# A nanobody against a helical face of an HPt domain

The surface covered by this nanobody was a mostly helical face of an HPt domain-containing protein from Pseudomonadota. It combined leucines, valines and an alanine with polar and charged residues, and took in a short loop.

Target sequence: MSESSINRKRSDFCNLEYLLVNLGRNQAAAERLIHLFLEGAPTLCARLETAAAQGDLPALKDALHDIRSSCVLFSGHRCLDQARKIEELVREQLLEASSGKAAPNWPSMSAPLILCIQCMATELADFLSDREG

Starting nanobody: QVQLQESGGGLVQAGGSLRLSCAAAGRTDDVLAMGWFRQAPGKEREFVGTMLRSTSFTYYADSVKGRFIISRDNAKNTVYLQMNSLKPEDTAVYYCAAGRRISRNDESYAYWGQGTQVTVSS

The predicted pose of the binder on its target:
């Protein structure tokens, strides 16, 4: 019952070529990085979810920074674009806090990003399964 | 926009240890990776190691692997290079660098410190 048995193609959630070039094509280093991301991703998503539920702008900013770092690392342009959109709204809310404007619905905005990160994680796990060694 | 300052360099006997620090100040929102490079007199600048700010991931040049350890203190916005089992060949000016991606290539790092001298004597 492996995700690889569904033959799920790499769709657009990550691309490892740029990472490999930047690491001198050291595949073991790239795989270590993928493992660290997969181990940490549930905690990262929980940080975003909790910060969003609490309306905690500094915590949102911190979680989004770490999410953006992962997106850049794995060339996850879809997830990167979503993270940047939310980051911009957080920045605007911080600058306009005294204006009386209603805050965005952070949970509603964050949920698609959490799903995107989970899709990226699935694709990265498939890369590891394909590389027996 | 980002200022990096190395410290902790000095003279040390072969086999000894030294810890370098790199403090970052300014707008660090787009700094996603920190790197250490070194340059010996008359040689090209060479990669030592790099670390992501968001995870414990590190990646080292083969010449220092197992002897050097990069760590960080996010509260102080500081990255460290612990250098153990030092050799005369490690003598160089050590530079801290900051960039938007993890890389062994110095061209990927937009911000650089002024360097700190490490001299390892026999």
């Amino acid at each position: 019952m492996s995700e690889s048995s569904i033959n799920r193609k790499r769709s657009d959630f990550c691309n490892l070529e740029y990472l490999l070039v930047n690491l001198g094509r050291n595949q073991a280093a790239a795989e270590r990085l993928i493992h660290l991301f997969l181990e940490g991703a549930p905690t990262l998503c929980a940080r975003l979810e909790t910060a969003a539920a609490q309306g905690d702008l500094p915590a949102l900013k911190d979680a989004l920074h770490d999410i953006r770092s992962s997106c850049v690392l794995f060339s996850g342009h879809r997830c990167l674009d979503q993270a940047r959109k939310i980051e911009e709204l957080v920045r605007e809310q911080l600058l306009e806090a005294s204006s009386g404007k209603a805050a965005p619905n952070w949970p509603s905005m964050s949920a698609p990003l959490i799903l995107c990160i989970q899709c990226m994680a699935t694709e990265l796990a498939d890369f590891l399964s394909d590389r027996e060694g | 926009q980002v200022q990096l300052q190395e410290s902790g360099g000095g003279l040390v006997q072969a086999g000894g240890s030294l810890r370098l620090s790199c403090a970052a100040a300014g707008r660090t929102d787009d700094v996603l990776a920190m790197g250490w490079f070194r340059q010996a007199p008359g040689k090209e600048r060479e990669f030592v190691g790099t670390m992501l700010r968001s995870t414990s991931f590190t990646y080292y040049a083969d010449s220092v692997k197992g002897r050097f350890i990069i760590s960080r203190d996010n509260a102080k916005n500081t990255v460290y290079l612990q250098m153990n089992s030092l050799k005369p060949e490690d003598t160089a000016v050590y530079y801290c660098a900051a960039g938007r991606r993890i890389s062994r290539n110095d061209e990927s790092y937009a911000y650089w410190g002024q360097g700190t001298q490490v001299t390892v004597s026999s």

All structures and binding effects here were computed, and experiments might show otherwise. Residues are numbered sequentially along each chain, not by an antibody scheme. Each design was made from the current lead, initially the starting nanobody, and compared with it.

## Valine in place of Phe57

Valine in place of Phe57, in CDR2, greatly weakened predicted binding. The phenylalanine had rested against target Ala29, Arg32, Leu33 and Leu36, and the variant could not be placed reliably. Valine was probably too short to cover this largely hydrophobic patch.

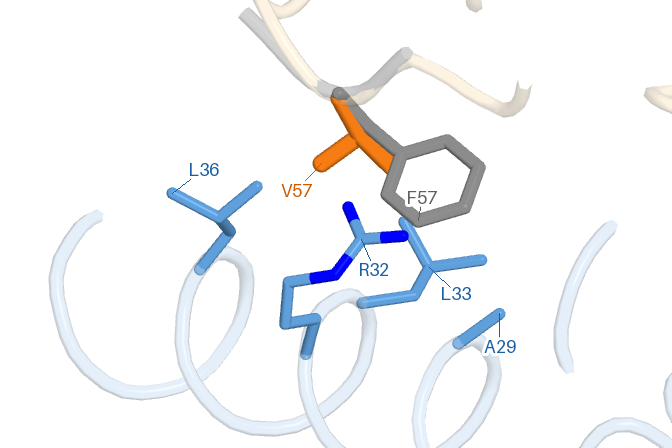
Valine (orange) in place of Phe57 (gray), overlaid on the earlier pose, with target Ala29, Arg32, Leu33 and Leu36 (blue). Dashes in these pictures mark polar contacts in a single prediction; a bond that most other predictions lack is treated as absent in the text.

## Phenylalanine in place of Arg101

With phenylalanine in place of Arg101, in CDR3, the nanobody was modelled as a far looser binder. Arginine had lain against target Tyr18 and hydrogen-bonded to it. No convincing complex emerged with phenylalanine, suggesting that an aromatic ring could not replace a polar side chain here.

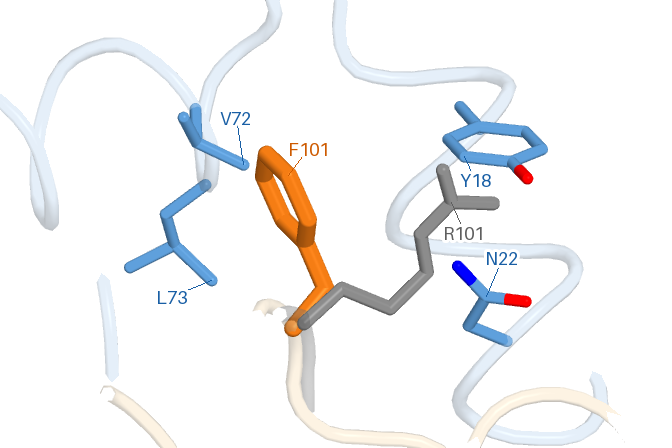
Phenylalanine in place of Arg101, overlaid on the earlier pose near target Tyr18 and Val72.

## Leucine in place of Phe57

With leucine in place of Phe57, the predicted grip was much looser than before. The binding mode became uncertain, as with valine. Hydrophobicity alone seemed insufficient, and spanning target Ala29 to Leu36 probably required the broad, flat ring.

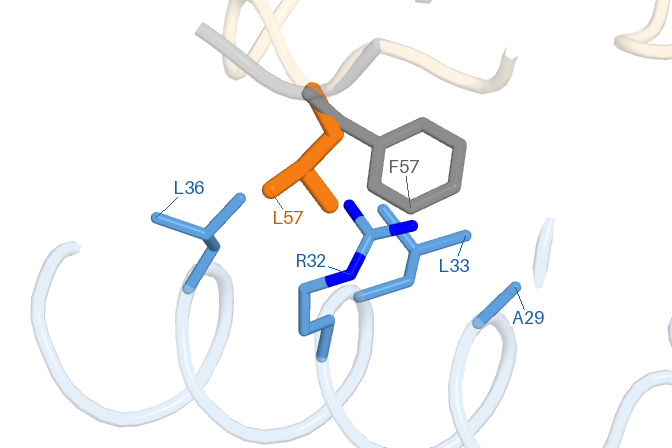
Leucine in place of Phe57, overlaid on the earlier pose beside target Ala29, Arg32, Leu33 and Leu36.

## Leucine in place of Ile102

Introduced into CDR3, leucine in place of Ile102 improved predicted binding, and this design became the current lead. Isoleucine had only grazed target Leu19, Asn22 and Leu73, whereas leucine settled against Leu73. Moving the branch one carbon outward apparently gave a better hydrophobic fit.

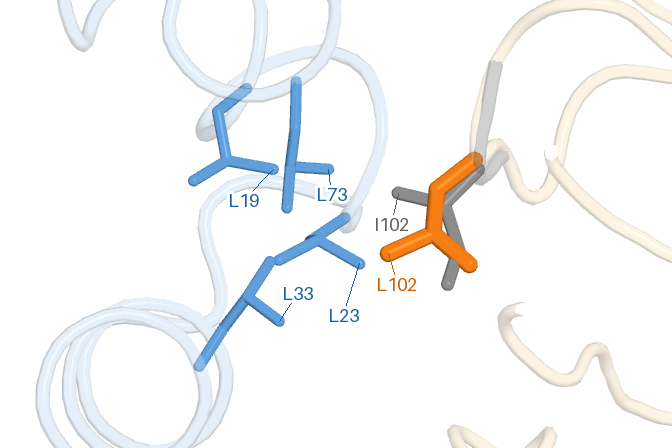
Leucine in place of Ile102, among target Leu19, Leu23, Leu33 and Leu73.

## Tryptophan in place of Tyr59

When CDR2 carried tryptophan in place of Tyr59, computed binding fell sharply. Tyrosine had hydrogen-bonded to the backbone of target Leu23 while lying against Leu23, Asn26 and Ala29. The variant had no dependable pose, perhaps because the bulkier indole could not reproduce the hydroxyl's geometry.

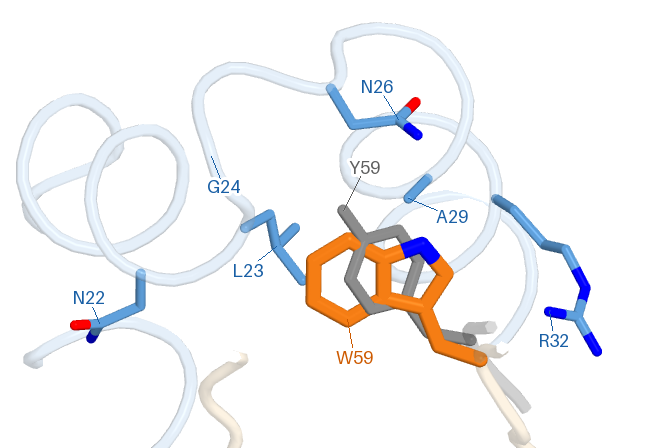
Tryptophan in place of Tyr59, beside target Leu23, Asn26 and Ala29.

## Glutamate in place of Asp29

Glutamate in place of Asp29, in CDR1, was predicted to roughly preserve affinity and was not kept. Aspartate's initial salt bridge to target Lys61 was already absent from the current lead. Both residues bonded to target His65 through their own backbone, which plausibly made side-chain length unimportant.

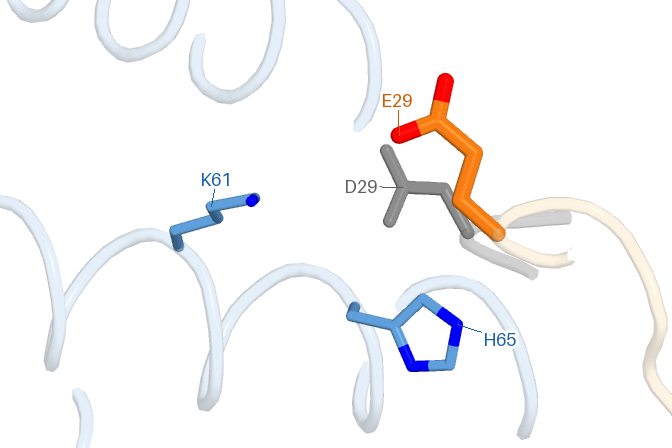
Glutamate in place of Asp29, with target Lys61 and His65.

## Histidine in place of Ser103

Histidine in place of Ser103, in CDR3, severely weakened modelled binding. Serine had sat against target Asn22 and hydrogen-bonded to it. The variant's position was unresolved, and the imidazole may have been too large for so close an approach.

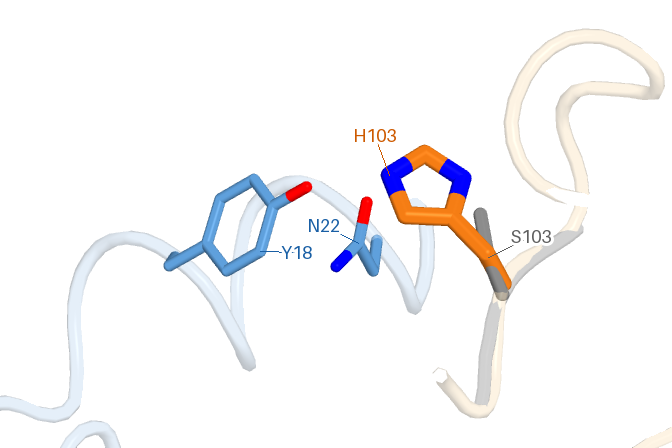
Histidine in place of Ser103, overlaid on the earlier pose near target Tyr18 and Asn22.

## Valine in place of Phe57, alongside Leu102

Valine in place of Phe57, now tested with the binder's Leu102, again gave a far looser predicted binder. The ring had still covered target Ala29, Arg32 and Leu33, and no reliable complex formed without it. The gain in CDR3 evidently could not compensate.

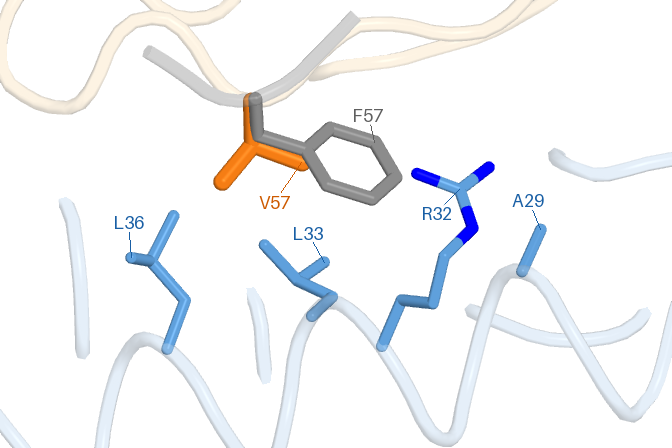
Valine in place of Phe57, overlaid on the earlier pose against target Ala29, Arg32, Leu33 and Leu36.

## Methionine in place of Leu102

The computed grip with methionine in place of Leu102 was far looser. Leucine had leaned on target Leu73, while the variant lacked a trustworthy pose. Since isoleucine had also done less well, leucine's particular shape seemed to matter.

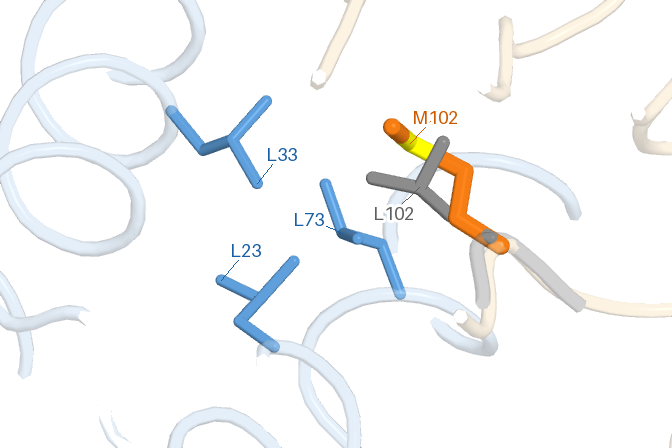
Methionine in place of Leu102, with target Leu23, Leu33 and Leu73.

## Lysine in place of Thr55, phenylalanine in place of Tyr59

Introduced together into CDR2, lysine in place of Thr55 and phenylalanine in place of Tyr59 were a major setback for predicted binding, leaving the pose uncertain. Lysine put a charge where threonine had met target Leu36, and phenylalanine lacked the hydroxyl for bonding to target Leu23. Either mutation, or both, could have been responsible.

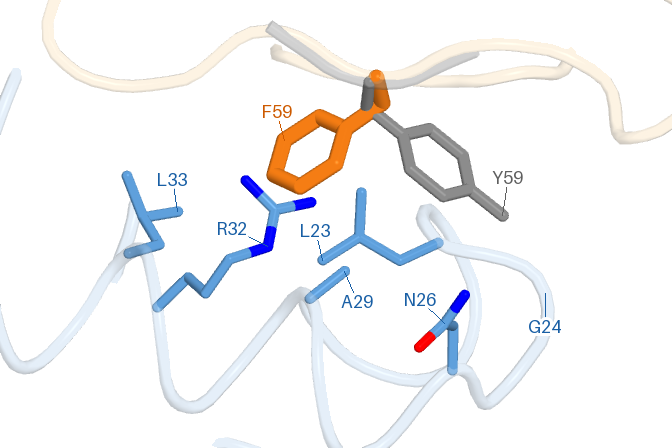
Phenylalanine in place of Tyr59, overlaid on the earlier pose near target Leu23, Asn26 and Ala29.

## Glutamate in place of Arg100

When CDR3 carried glutamate in place of Arg100, predicted binding improved, and the mutation was kept. Arginine had skimmed target Val72 and, in the starting model, lain near target Arg84. Glutamate only brushed both, so relief of charge repulsion was a plausible explanation. Elsewhere, binder Leu32 and Arg104 picked up target His65 and Gly24 respectively, while binder Leu102 lost its contact with target Leu73.

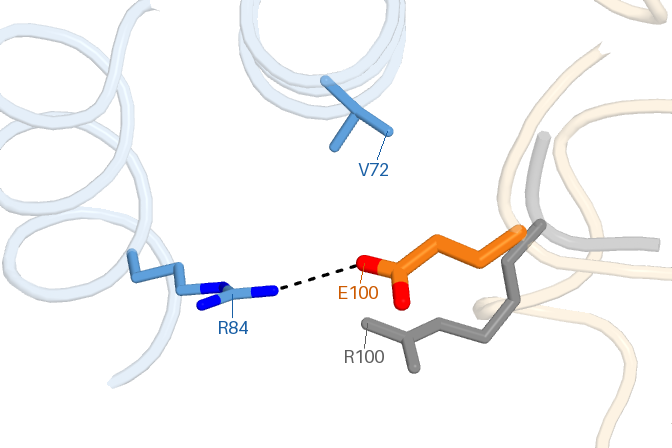
Glutamate in place of Arg100, with target Val72 and Arg84.

## Arginine in place of Ser103

Arginine in place of Ser103 was predicted to lower affinity steeply. Serine had still held its hydrogen bond to target Asn22, whereas arginine gave no well-defined complex. Taken with histidine, this suggested little room for a large side chain.

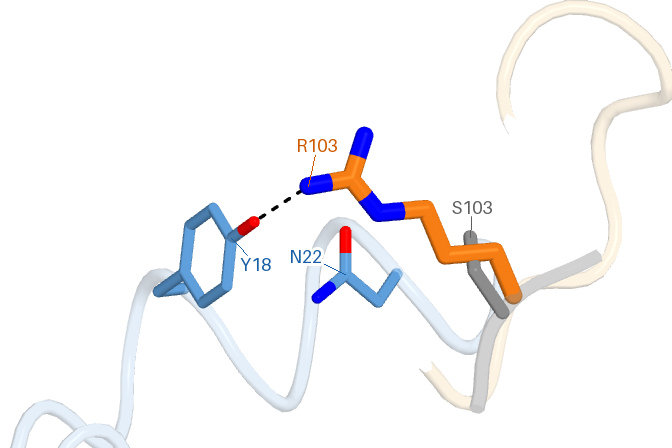
Arginine in place of Ser103, beside target Tyr18 and Asn22.

## Phenylalanine in place of Leu32

Phenylalanine in place of Leu32, in CDR1, greatly strengthened predicted binding and was carried forward. The ring kept leucine's contacts with target His65, Ser69 and Val72 and also reached Arg68, probably covering that helix more fully. The gain came even though binder Arg101 lost its hydrogen bond to target Tyr18, and binder Arg104 its contact with target Gly24.

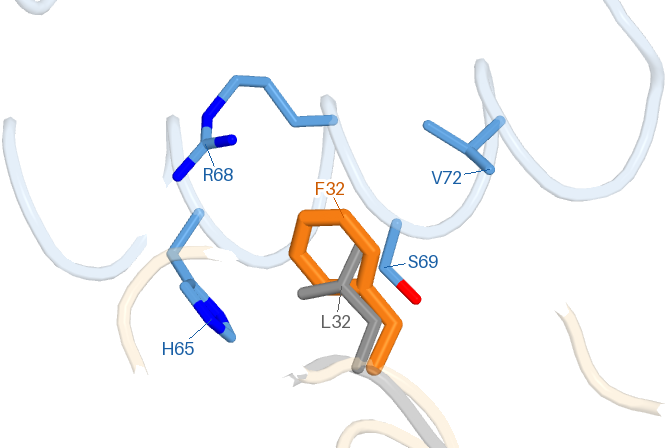
Phenylalanine in place of Leu32, against target His65, Arg68, Ser69 and Val72.

## Aspartate in place of Asn105

Aspartate in place of Asn105, in CDR3, gave a binder modelled as about as tight as the current lead, and was not adopted. Asparagine had only glancing contact with target Val21 and Asn22, and aspartate made none consistently, as befitted a peripheral position.

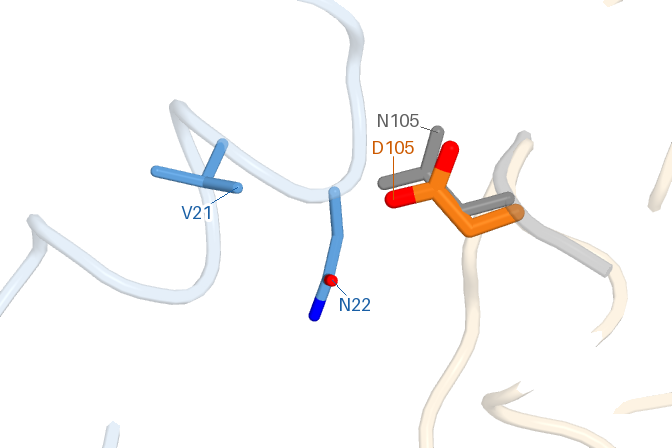
Aspartate in place of Asn105, with target Val21 and Asn22.

## Isoleucine in place of Asp30

With isoleucine in place of Asp30, in CDR1, the predicted grip was looser. Aspartate had formed a salt bridge with target Arg68, while isoleucine found no lasting partner. Losing that charge pair was the likely cost.

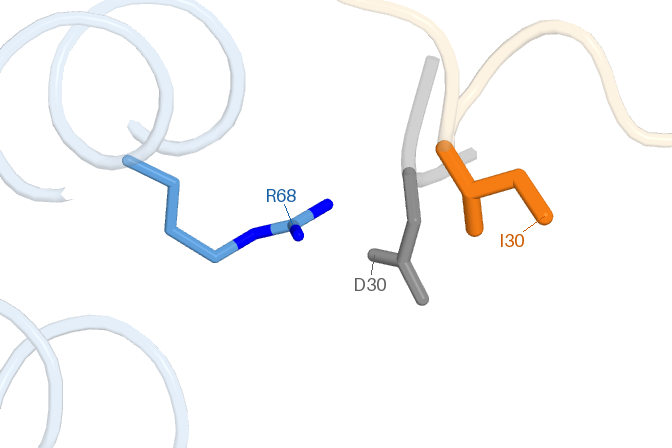
Isoleucine in place of Asp30, with target Arg68.

## Leucine in place of Arg53, aspartate in place of Arg101

Introduced together, leucine in place of Arg53 in CDR2 and aspartate in place of Arg101 in CDR3 improved predicted binding, and both were kept. Binder Arg53 had grazed target His65, and leucine made no persistent contact. Binder Arg101 had by then rested on target Val72 and bonded to its backbone, whereas aspartate lay against target Tyr18 and hydrogen-bonded to it.

Binder Leu102 also gained contact with target Leu33 and Leu73, while binder Thr58 lost its backbone bond to target Arg32. Neither mutation was tested alone, so the credit could not be divided.

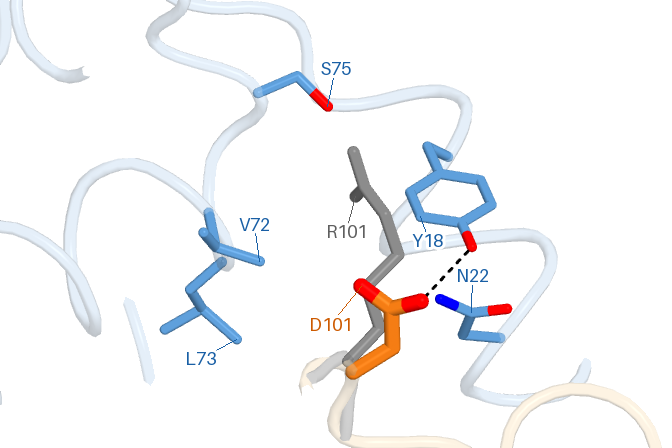
Aspartate in place of Arg101, among target Tyr18, Asn22, Val72 and Leu73.

## What the predictions favored

The best design carried Phe32, Leu53, Glu100, Asp101 and Leu102. Its interface was modelled with confidence, and its predicted binding far exceeded that of the starting nanobody.

Final sequence: QVQLQESGGGLVQAGGSLRLSCAAAGRTDDVFAMGWFRQAPGKEREFVGTMLLSTSFTYYADSVKGRFIISRDNAKNTVYLQMNSLKPEDTAVYYCAAGEDLSRNDESYAYWGQGTQVTVSS

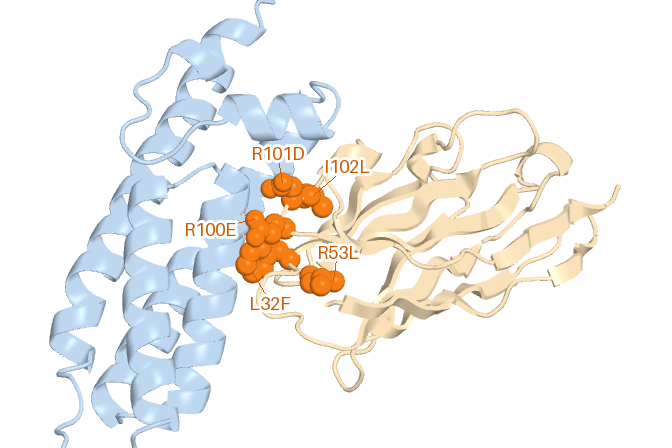
The final complex, with the target pale blue, the binder pale orange and side chains that differ from the start as orange spheres.

The predictions favored aromatic rings on the target's helices: binder Phe32 over target His65, Arg68, Ser69 and Val72, and binder Phe57 over target Arg32, Leu33 and Leu36. At binder position 102, beside target Leu33 and Leu73, they preferred leucine to isoleucine or methionine.

Around these hydrophobic contacts they favored specific polar partners. Binder Tyr59 bonded to the backbone of target Leu23, and binder Asp30 paired with target Arg68. The binder's small Ser103 and the backbone of its Arg104 held target Asn22. An acid suited binder position 100, near target Arg84, and, less certainly, a polar side chain suited position 101, near target Tyr18.

The changes to avoid in the binder, on these predictions, were smaller aliphatic residues at 57, tryptophan at 59, phenylalanine at 101, bulk at 103 and loss of the acid at 30.